# Mutating a nanobody against YybR

The target is YybR, a putative bacterial HTH-type transcriptional regulator.

Target sequence: MDDNLSLFGKCPVTTAQKVISGKWAIVIFYNLYSGTKRFGELQKLIPGITQAMLTSQLRSLEGYGLINRVVYPEVPPKVEYSLTEIGNKFIPVLKSLENWGSEYISYIKSEKK

Starting nanobody: QVQLQESGGGLVQAGGSLRLSCAASGSTSSILTMGWYRQAPGKEREQVAGINDYDFTYYADSVKGRFTISRDNDTVYLQMNSLKPEDTAVYYCAAEAVSRRNPRRTERYWGQGTQVTVSS

Computed backbone of the complex, before any changes:
Amino acid sequence: MDDNLSLFGKCPVTTAQKVISGKWAIVIFYNLYSGTKRFGELQKLIPGITQAMLTSQLRSLEGYGLINRVVYPEVPPKVEYSLTEIGNKFIPVLKSLENWGSEYISYIKSEKK
Amino acid sequence: QVQLQESGGGLVQAGGSLRLSCAASGSTSSILTMGWYRQAPGKEREQVAGINDYDFTYYADSVKGRFTISRDNDTVYLQMNSLKPEDTAVYYCAAEAVSRRNPRRTERYWGQGTQVTVSS
């Protein structure tokens, strides 16, 4: 962990911004709030994400303790992702963002007329 | 540490309705999500519906508008209306709960499955 994080960690908003700052972090949460997903499922549910980017984003969220990664010893191995308890507490924030996003989409549509 | 008991499956005519129930017991305060999955012969198990501990719901596109998930305490229901032959599958209740051994992790628990058969 970078020592600079401890300074920002004292401001809750700055801390929240840091942990969800990845380009795809919020969208990954959106696809996990209903339960466990496999890597391939997440990639199909998130248009435009590359395998490399999904891997990177999942590692970051796992490193912050926000998601679980479970490997089942099958052939080929099955890898599944789910929210941790603290990751799950983001769900009300996610739903508020979704609501605001809908309002913003309506606003943008009215500006183009 | 979480046990799931399913009920309500059976045979029904196309267009009919069934209501599945799943009662959770054990360490139920640790449950973060509950939901229903289904597995048709030769297919992989797929999530049909889910409900989290904030009561936000999820539905697969194939069942939206026909299926409704709800929760009463530690019991989750799946109301299945306008059933089609392609809904025929074994339906499994699932719960995801905080691990007692490692509270930074979650564990998934399955019910035994209940057969739903929709005849034309």

All structures here, and all verdicts on whether a mutation helps or harms binding, are computed rather than measured.

## V98K

Mutant V98K has greatly diminished predicted binding. The valine, in the binder's CDR3 loop, rests against target E85. Lysine might seem a natural partner for that glutamate, but the variant has no reliable modelled pose, perhaps because the long side chain does not fit. The starting design remains the incumbent, the best so far.

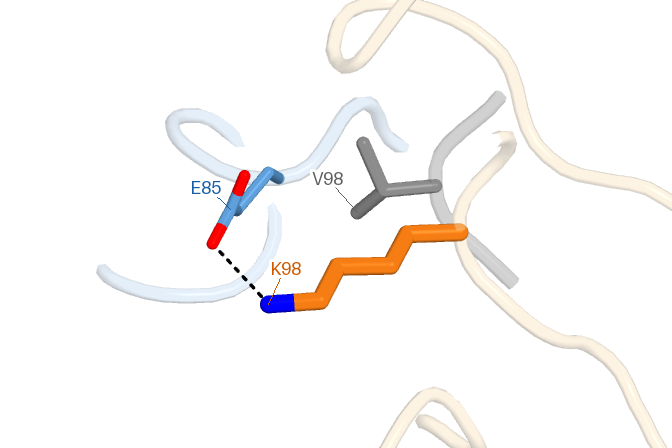
V98K beside target E85, with the old side chain in gray, the new one in orange and the target in blue. These views use one predicted model apiece and draw its polar contacts as dashes; some don't hold up in repeat predictions, and the text doesn't count them.

## Y58R

For the Y58R variant, predicted binding improves. The CDR2 tyrosine lies against target Y33 and S34. Arginine keeps the Y33 contact and extends to target Y30 and N31, hydrogen bonding to N31 and the backbone of Y30. Its reach and hydrogen bond donors probably suit this spot. Binder R105 also gains a bond to the backbone of target R69, and the variant becomes the incumbent.

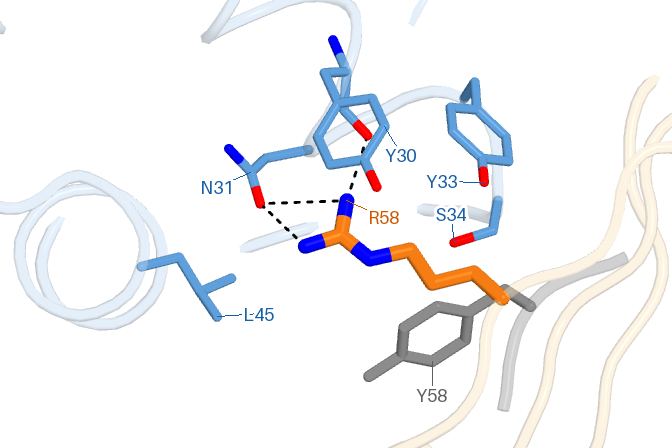
Y58R with target Y30, N31, Y33 and S34.

## V98L

The V98L variant is expected to leave the binder less able to bind YybR. Leucine touches target E85 as valine does, but hydrogen bonds shift elsewhere. Binder Q47 and R104 each gain one, while binder R105 and T106 lose theirs to target R69 and N68, respectively. The extra bulk may displace CDR3, and the mutation is dropped.

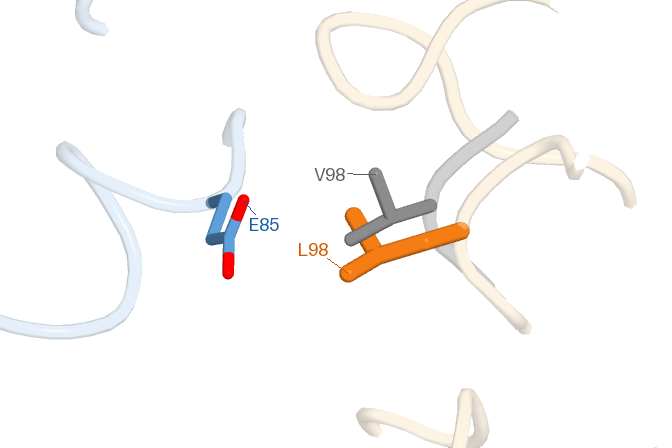
V98L beside target E85.

## F56Q

F56Q appears highly detrimental to modelled binding. The CDR2 phenylalanine sits against I91 and K95 on a target helix, whereas the glutamine variant cannot be placed with confidence. A polar amide is probably a poor substitute for a ring covering nonpolar surface, so F56 stays.

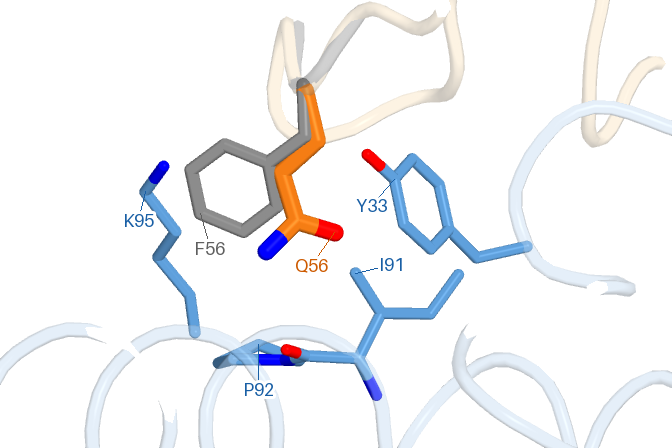
F56Q laid onto the earlier design's pose, with target Y33, I91, P92 and K95.

## T106V

Predicted affinity following T106V is roughly maintained relative to the incumbent. The CDR3 threonine hydrogen bonds to target N68 and S82, which valine, lacking a hydroxyl, only grazes. Binder D53 and R105 lose hydrogen bonds too. The contacts do not explain why this costs so little. The incumbent stands.

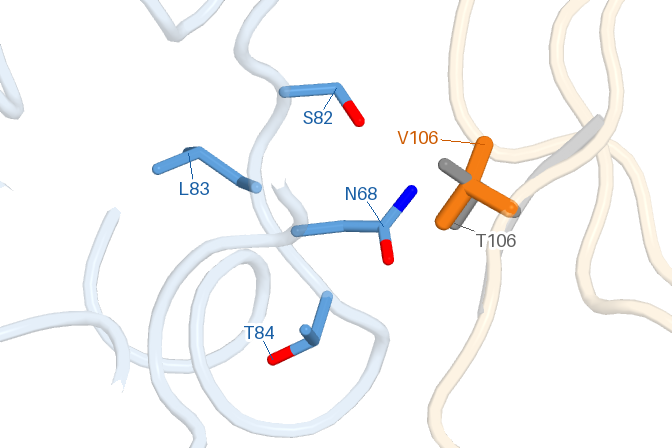
T106V with target N68, S82, L83 and T84.

## V98A

Mutant V98A shows enhanced computed binding. Alanine still touches target E85, and now binder L32 does too. Binder R104 settles against target G65, while binder T106 trades its bonds to target N68 and S82 for one from its own backbone to N68. Given how lysine and leucine fare, a small residue may let CDR3 sit more comfortably. V98A joins Y58R in the incumbent.

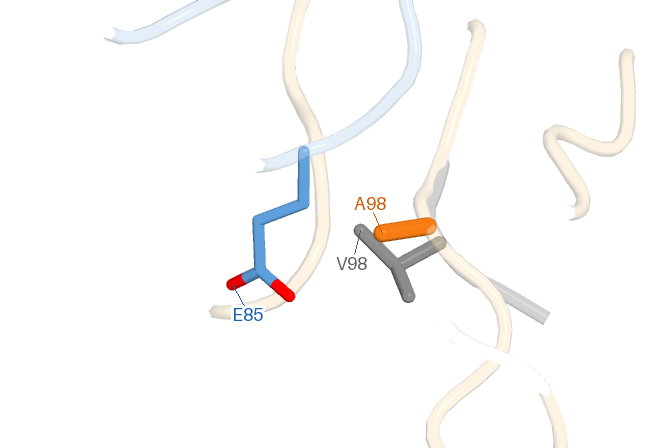
V98A beside target E85.

## R104Y

For the R104Y variant, predicted binding deteriorates sharply. The CDR3 arginine touches target G65 and hydrogen bonds to the backbone of target E62, near a helix end. Tyrosine keeps only the G65 contact, and binder T106 stops packing against target N68. Exposed backbone carbonyls plausibly favor arginine's positive tip, and R104 is kept.

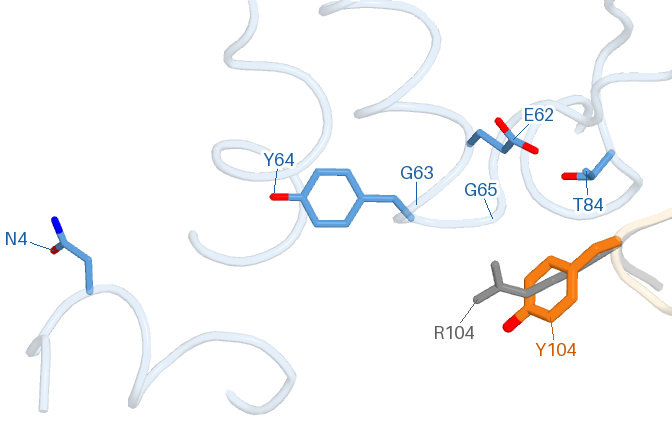
R104Y with target E62, G63, Y64 and G65.

## G50Y

The G50Y variant is expected to be far less able to bind. The CDR2 glycine just brushes target S34, and with tyrosine no dependable pose emerges. There may be too little room for a side chain beside this target loop. The incumbent is unchanged.

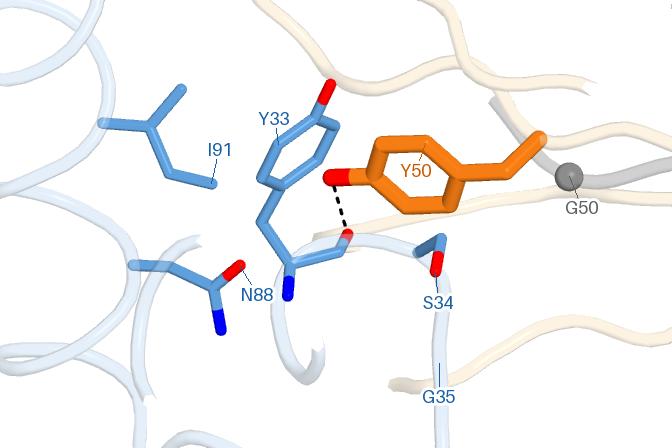
G50Y with target Y33, S34, G35, N88 and I91.

## T106V on the A98 background

T106V appears inconsequential for predicted binding in this setting too. Valine keeps the packing and backbone hydrogen bond with target N68, but gives up threonine's contact with target S82 and its bond to the L83 backbone. Binder D53 loses its bond to target N88. The surviving backbone bond needs no hydroxyl, which may account for the tolerance here. The incumbent keeps threonine.

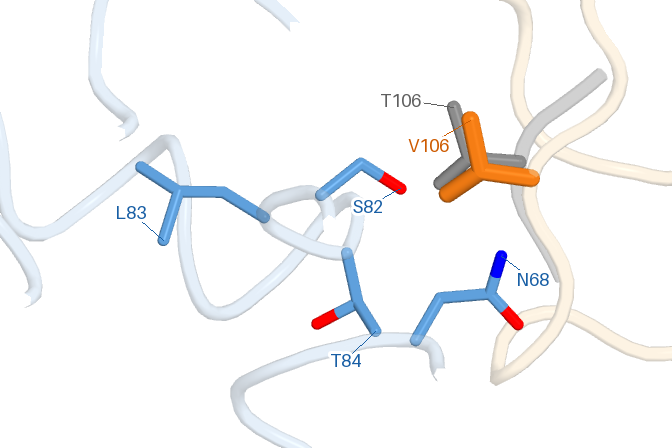
T106V beside target N68, S82, L83 and T84.

## N52L and Y54T

Computed affinity following N52L and Y54T falls far below the incumbent's. In CDR2, N52 hydrogen bonds to the backbone of target Y33 and touches target I91, while binder Y54 covers target N88, I91 and P92. The double variant has no trustworthy pose. Leucine cannot make the side-chain bond and threonine offers less surface than a ring, so either could be responsible. Neither is kept.

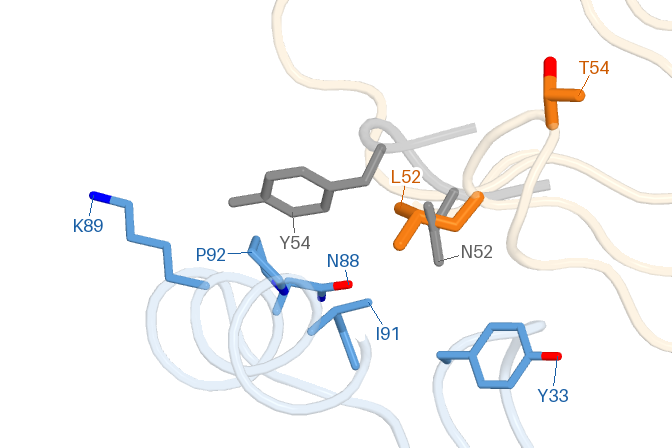
N52L and Y54T with target Y33, N88, I91 and P92.

## Y54W

Mutant Y54W has diminished predicted binding. Tryptophan retains tyrosine's contacts with target N88, I91 and P92 and adds K89, but neighboring binder D53 loses its hydrogen bond to N88. T106V sheds that bond at little cost, so an awkward fit of the larger ring may matter more. Y54 stays.

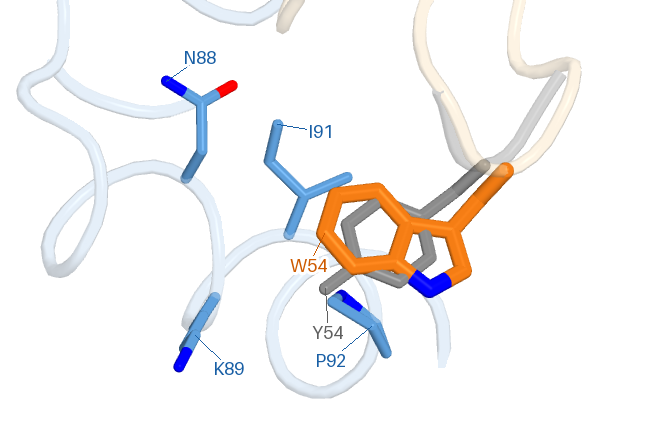
Y54W with target N88, K89, I91 and P92.

## L32R

For the L32R variant, modelled binding weakens. The CDR1 leucine nestles against target E85 and N88, while arginine only skims target L83, T84 and E85. Binder A98, R104 and T106 each lose an interaction as well. Compact packing seems more useful near E85 than an opposite charge, and leucine is retained.

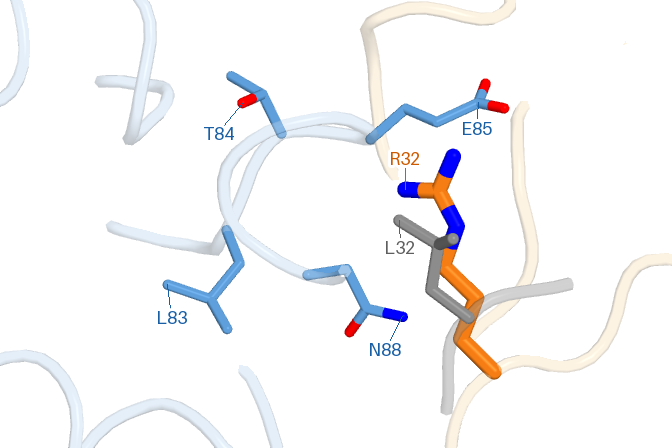
L32R with target L83, T84, E85 and N88.

## G50N

The G50N variant is predicted to leave the binder much less able to bind. Where glycine hardly meets target S34, asparagine presses against it and bonds to its backbone. Binder R58 also gains contact with S34, but packing is lost between binder T33 and S34, binder R58 and target N31, and binder T106 and target S82. As with tyrosine, crowding is a likely cause, and glycine stays.

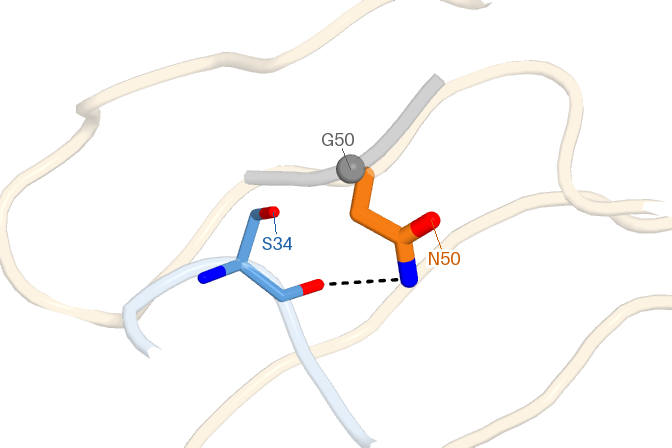
G50N beside target S34.

## T33V and R101S

Together, T33V and R101S appear beneficial to computed binding. Binder position 33, in CDR1, touches target S34 as either threonine or valine, and position 101, in CDR3, makes no lasting target contact before or after. Binder R58 gains packing with S34, while binder T106 loses it with target S82. These small shifts do not clearly explain the gain, and neither mutation can be credited alone. Both enter the incumbent.

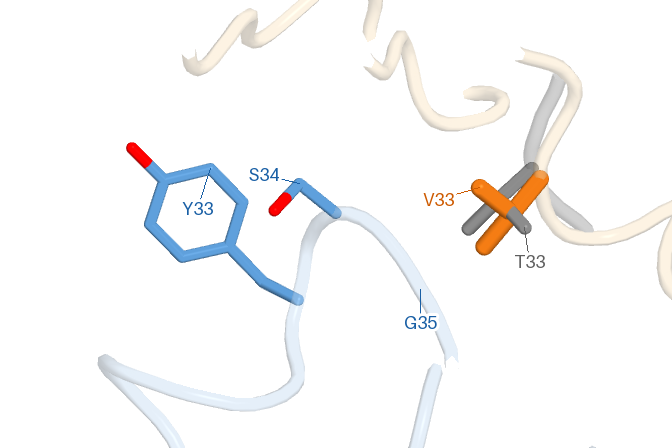
Binder T33V with target Y33, S34 and G35.

## R104T

Predicted affinity following R104T decreases relative to the new incumbent. Arginine here bonds to the backbones of target E62 and G63 and rests on G65. Threonine makes only glancing contact with target N68 and T84. Like the tyrosine result, this suggests that arginine's bonds to the helix end matter, and R104 remains.

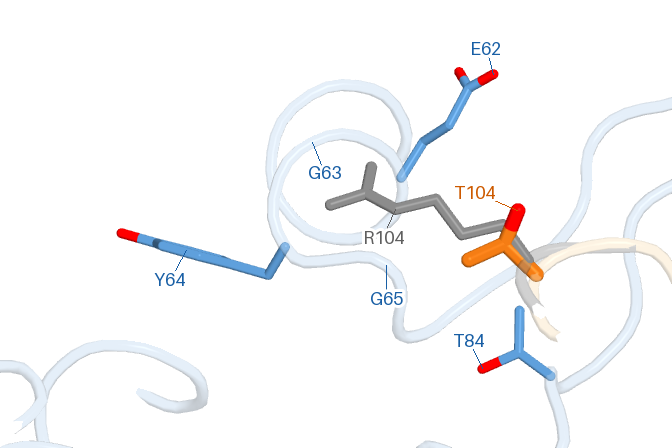
R104T with target E62, G63, G65 and T84.

## R58N and A98H

The double mutant R58N and A98H shows diminished modelled binding. The shorter asparagine loses arginine's hydrogen bonds to target Y30 and N31 and scarcely reaches target Y33 and S34. Histidine contacts target E85 as alanine does. Lost reach at 58 and added bulk at 98 are both plausible causes, but cannot be separated. Neither mutation is carried forward.

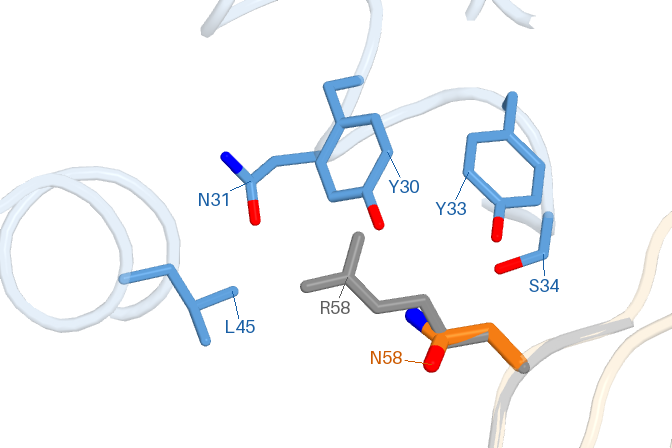
R58N with target Y30, N31, Y33 and S34.

## Y54Q and E96K

For the variant with Y54Q and E96K, predicted binding deteriorates severely, and no convincing pose is found. Glutamine removes the ring covering target N88, I91 and P92. Lysine reverses the charge of a CDR3 glutamate that lies against target G35 and T36 and hydrogen bonds to T36's side chain and backbone. Either change could be costly, and both are discarded.

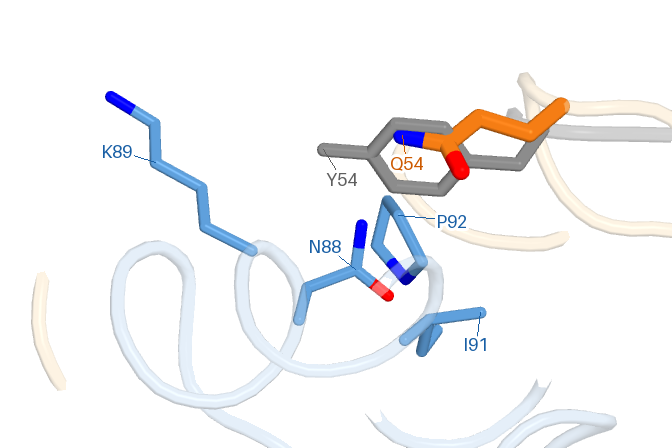
Y54Q laid onto the earlier design's pose, with target N88, K89, I91 and P92.

## T106V on the V33 and S101 background

The T106V variant is expected to be about as able to bind as the incumbent. Valine preserves threonine's packing and backbone bond with target N68. The bond to the target L83 backbone disappears, as does the one between binder D53 and target N88, suggesting that neither is essential. With no clear gain, threonine stays.

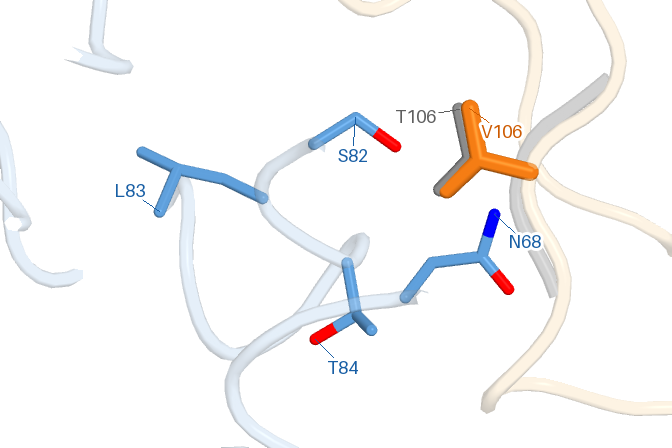
T106V near target N68, S82, L83 and T84.

## R58W

R58W appears detrimental to predicted binding. Tryptophan lies against target Y33 and S34, like the original tyrosine, but lacks arginine's hydrogen bonds to target Y30 and N31. This supports the idea that the site rewards a long hydrogen bond donor over aromatic bulk. Arginine is kept.

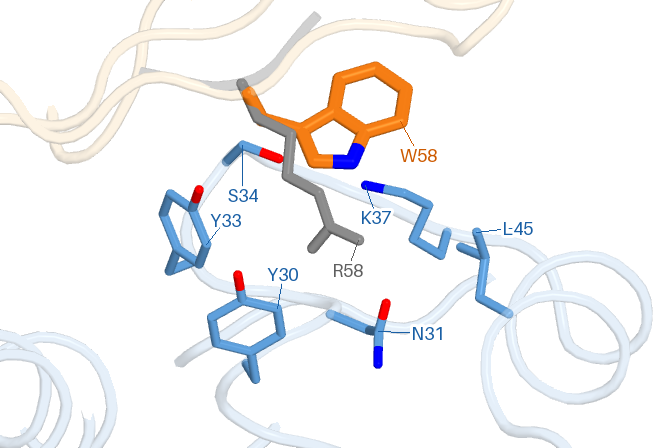
R58W with target Y30, N31, Y33 and S34.

## The resulting design

The best design carries T33V, Y58R, V98A and R101S. It is predicted to bind far better than the starting nanobody, with moderate confidence in the modelled interface.

Final sequence: QVQLQESGGGLVQAGGSLRLSCAASGSTSSILVMGWYRQAPGKEREQVAGINDYDFTRYADSVKGRFTISRDNDTVYLQMNSLKPEDTAVYYCAAEAASRSNPRRTERYWGQGTQVTVSS

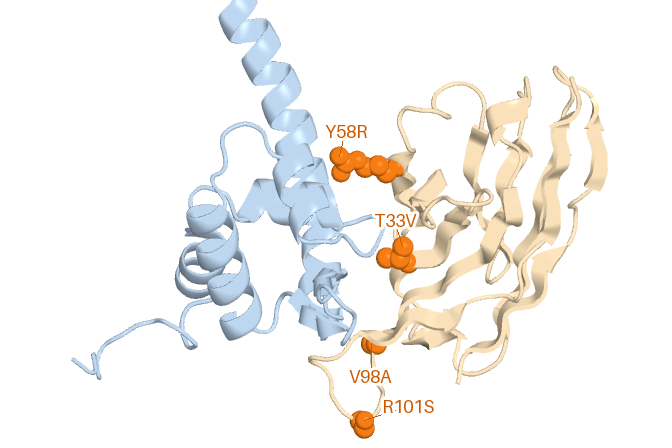
The whole final complex, with the target in pale blue, the binder in pale orange and side chains that differ from the start as orange spheres.

## What YybR wants from a binder

The predictions favor arginine at two binder positions where it can reach target backbone. R58 bonds to target Y30 and N31, and does better than tyrosine or tryptophan. R104 bonds to target E62 and G63, and does better than tyrosine or threonine.

Along the target helix from N88 to K95, they favor the binder's aromatic Y54 and F56. A larger ring at 54 or a polar glutamine at 56 lowers predicted binding.

Elsewhere they favor compact residues: binder G50 beside target S34, and binder A98 and L32 against target E85. Binder V33 and S101 are supported only as a pair, and position 106 accepts threonine or valine.

The modelled interface also includes hydrogen bonds from binder Q47, N52, T57 and E96 to the target's Y33 to K37 loop, and salt bridges from binder E44 to target R38 and binder R108 to target E80. None of these residues is mutated alone, so their individual worth is unknown.

The predictions argue against adding bulk at binder positions 50 and 98, and against placing long positive side chains at 32 or 98 simply because target E85 is nearby.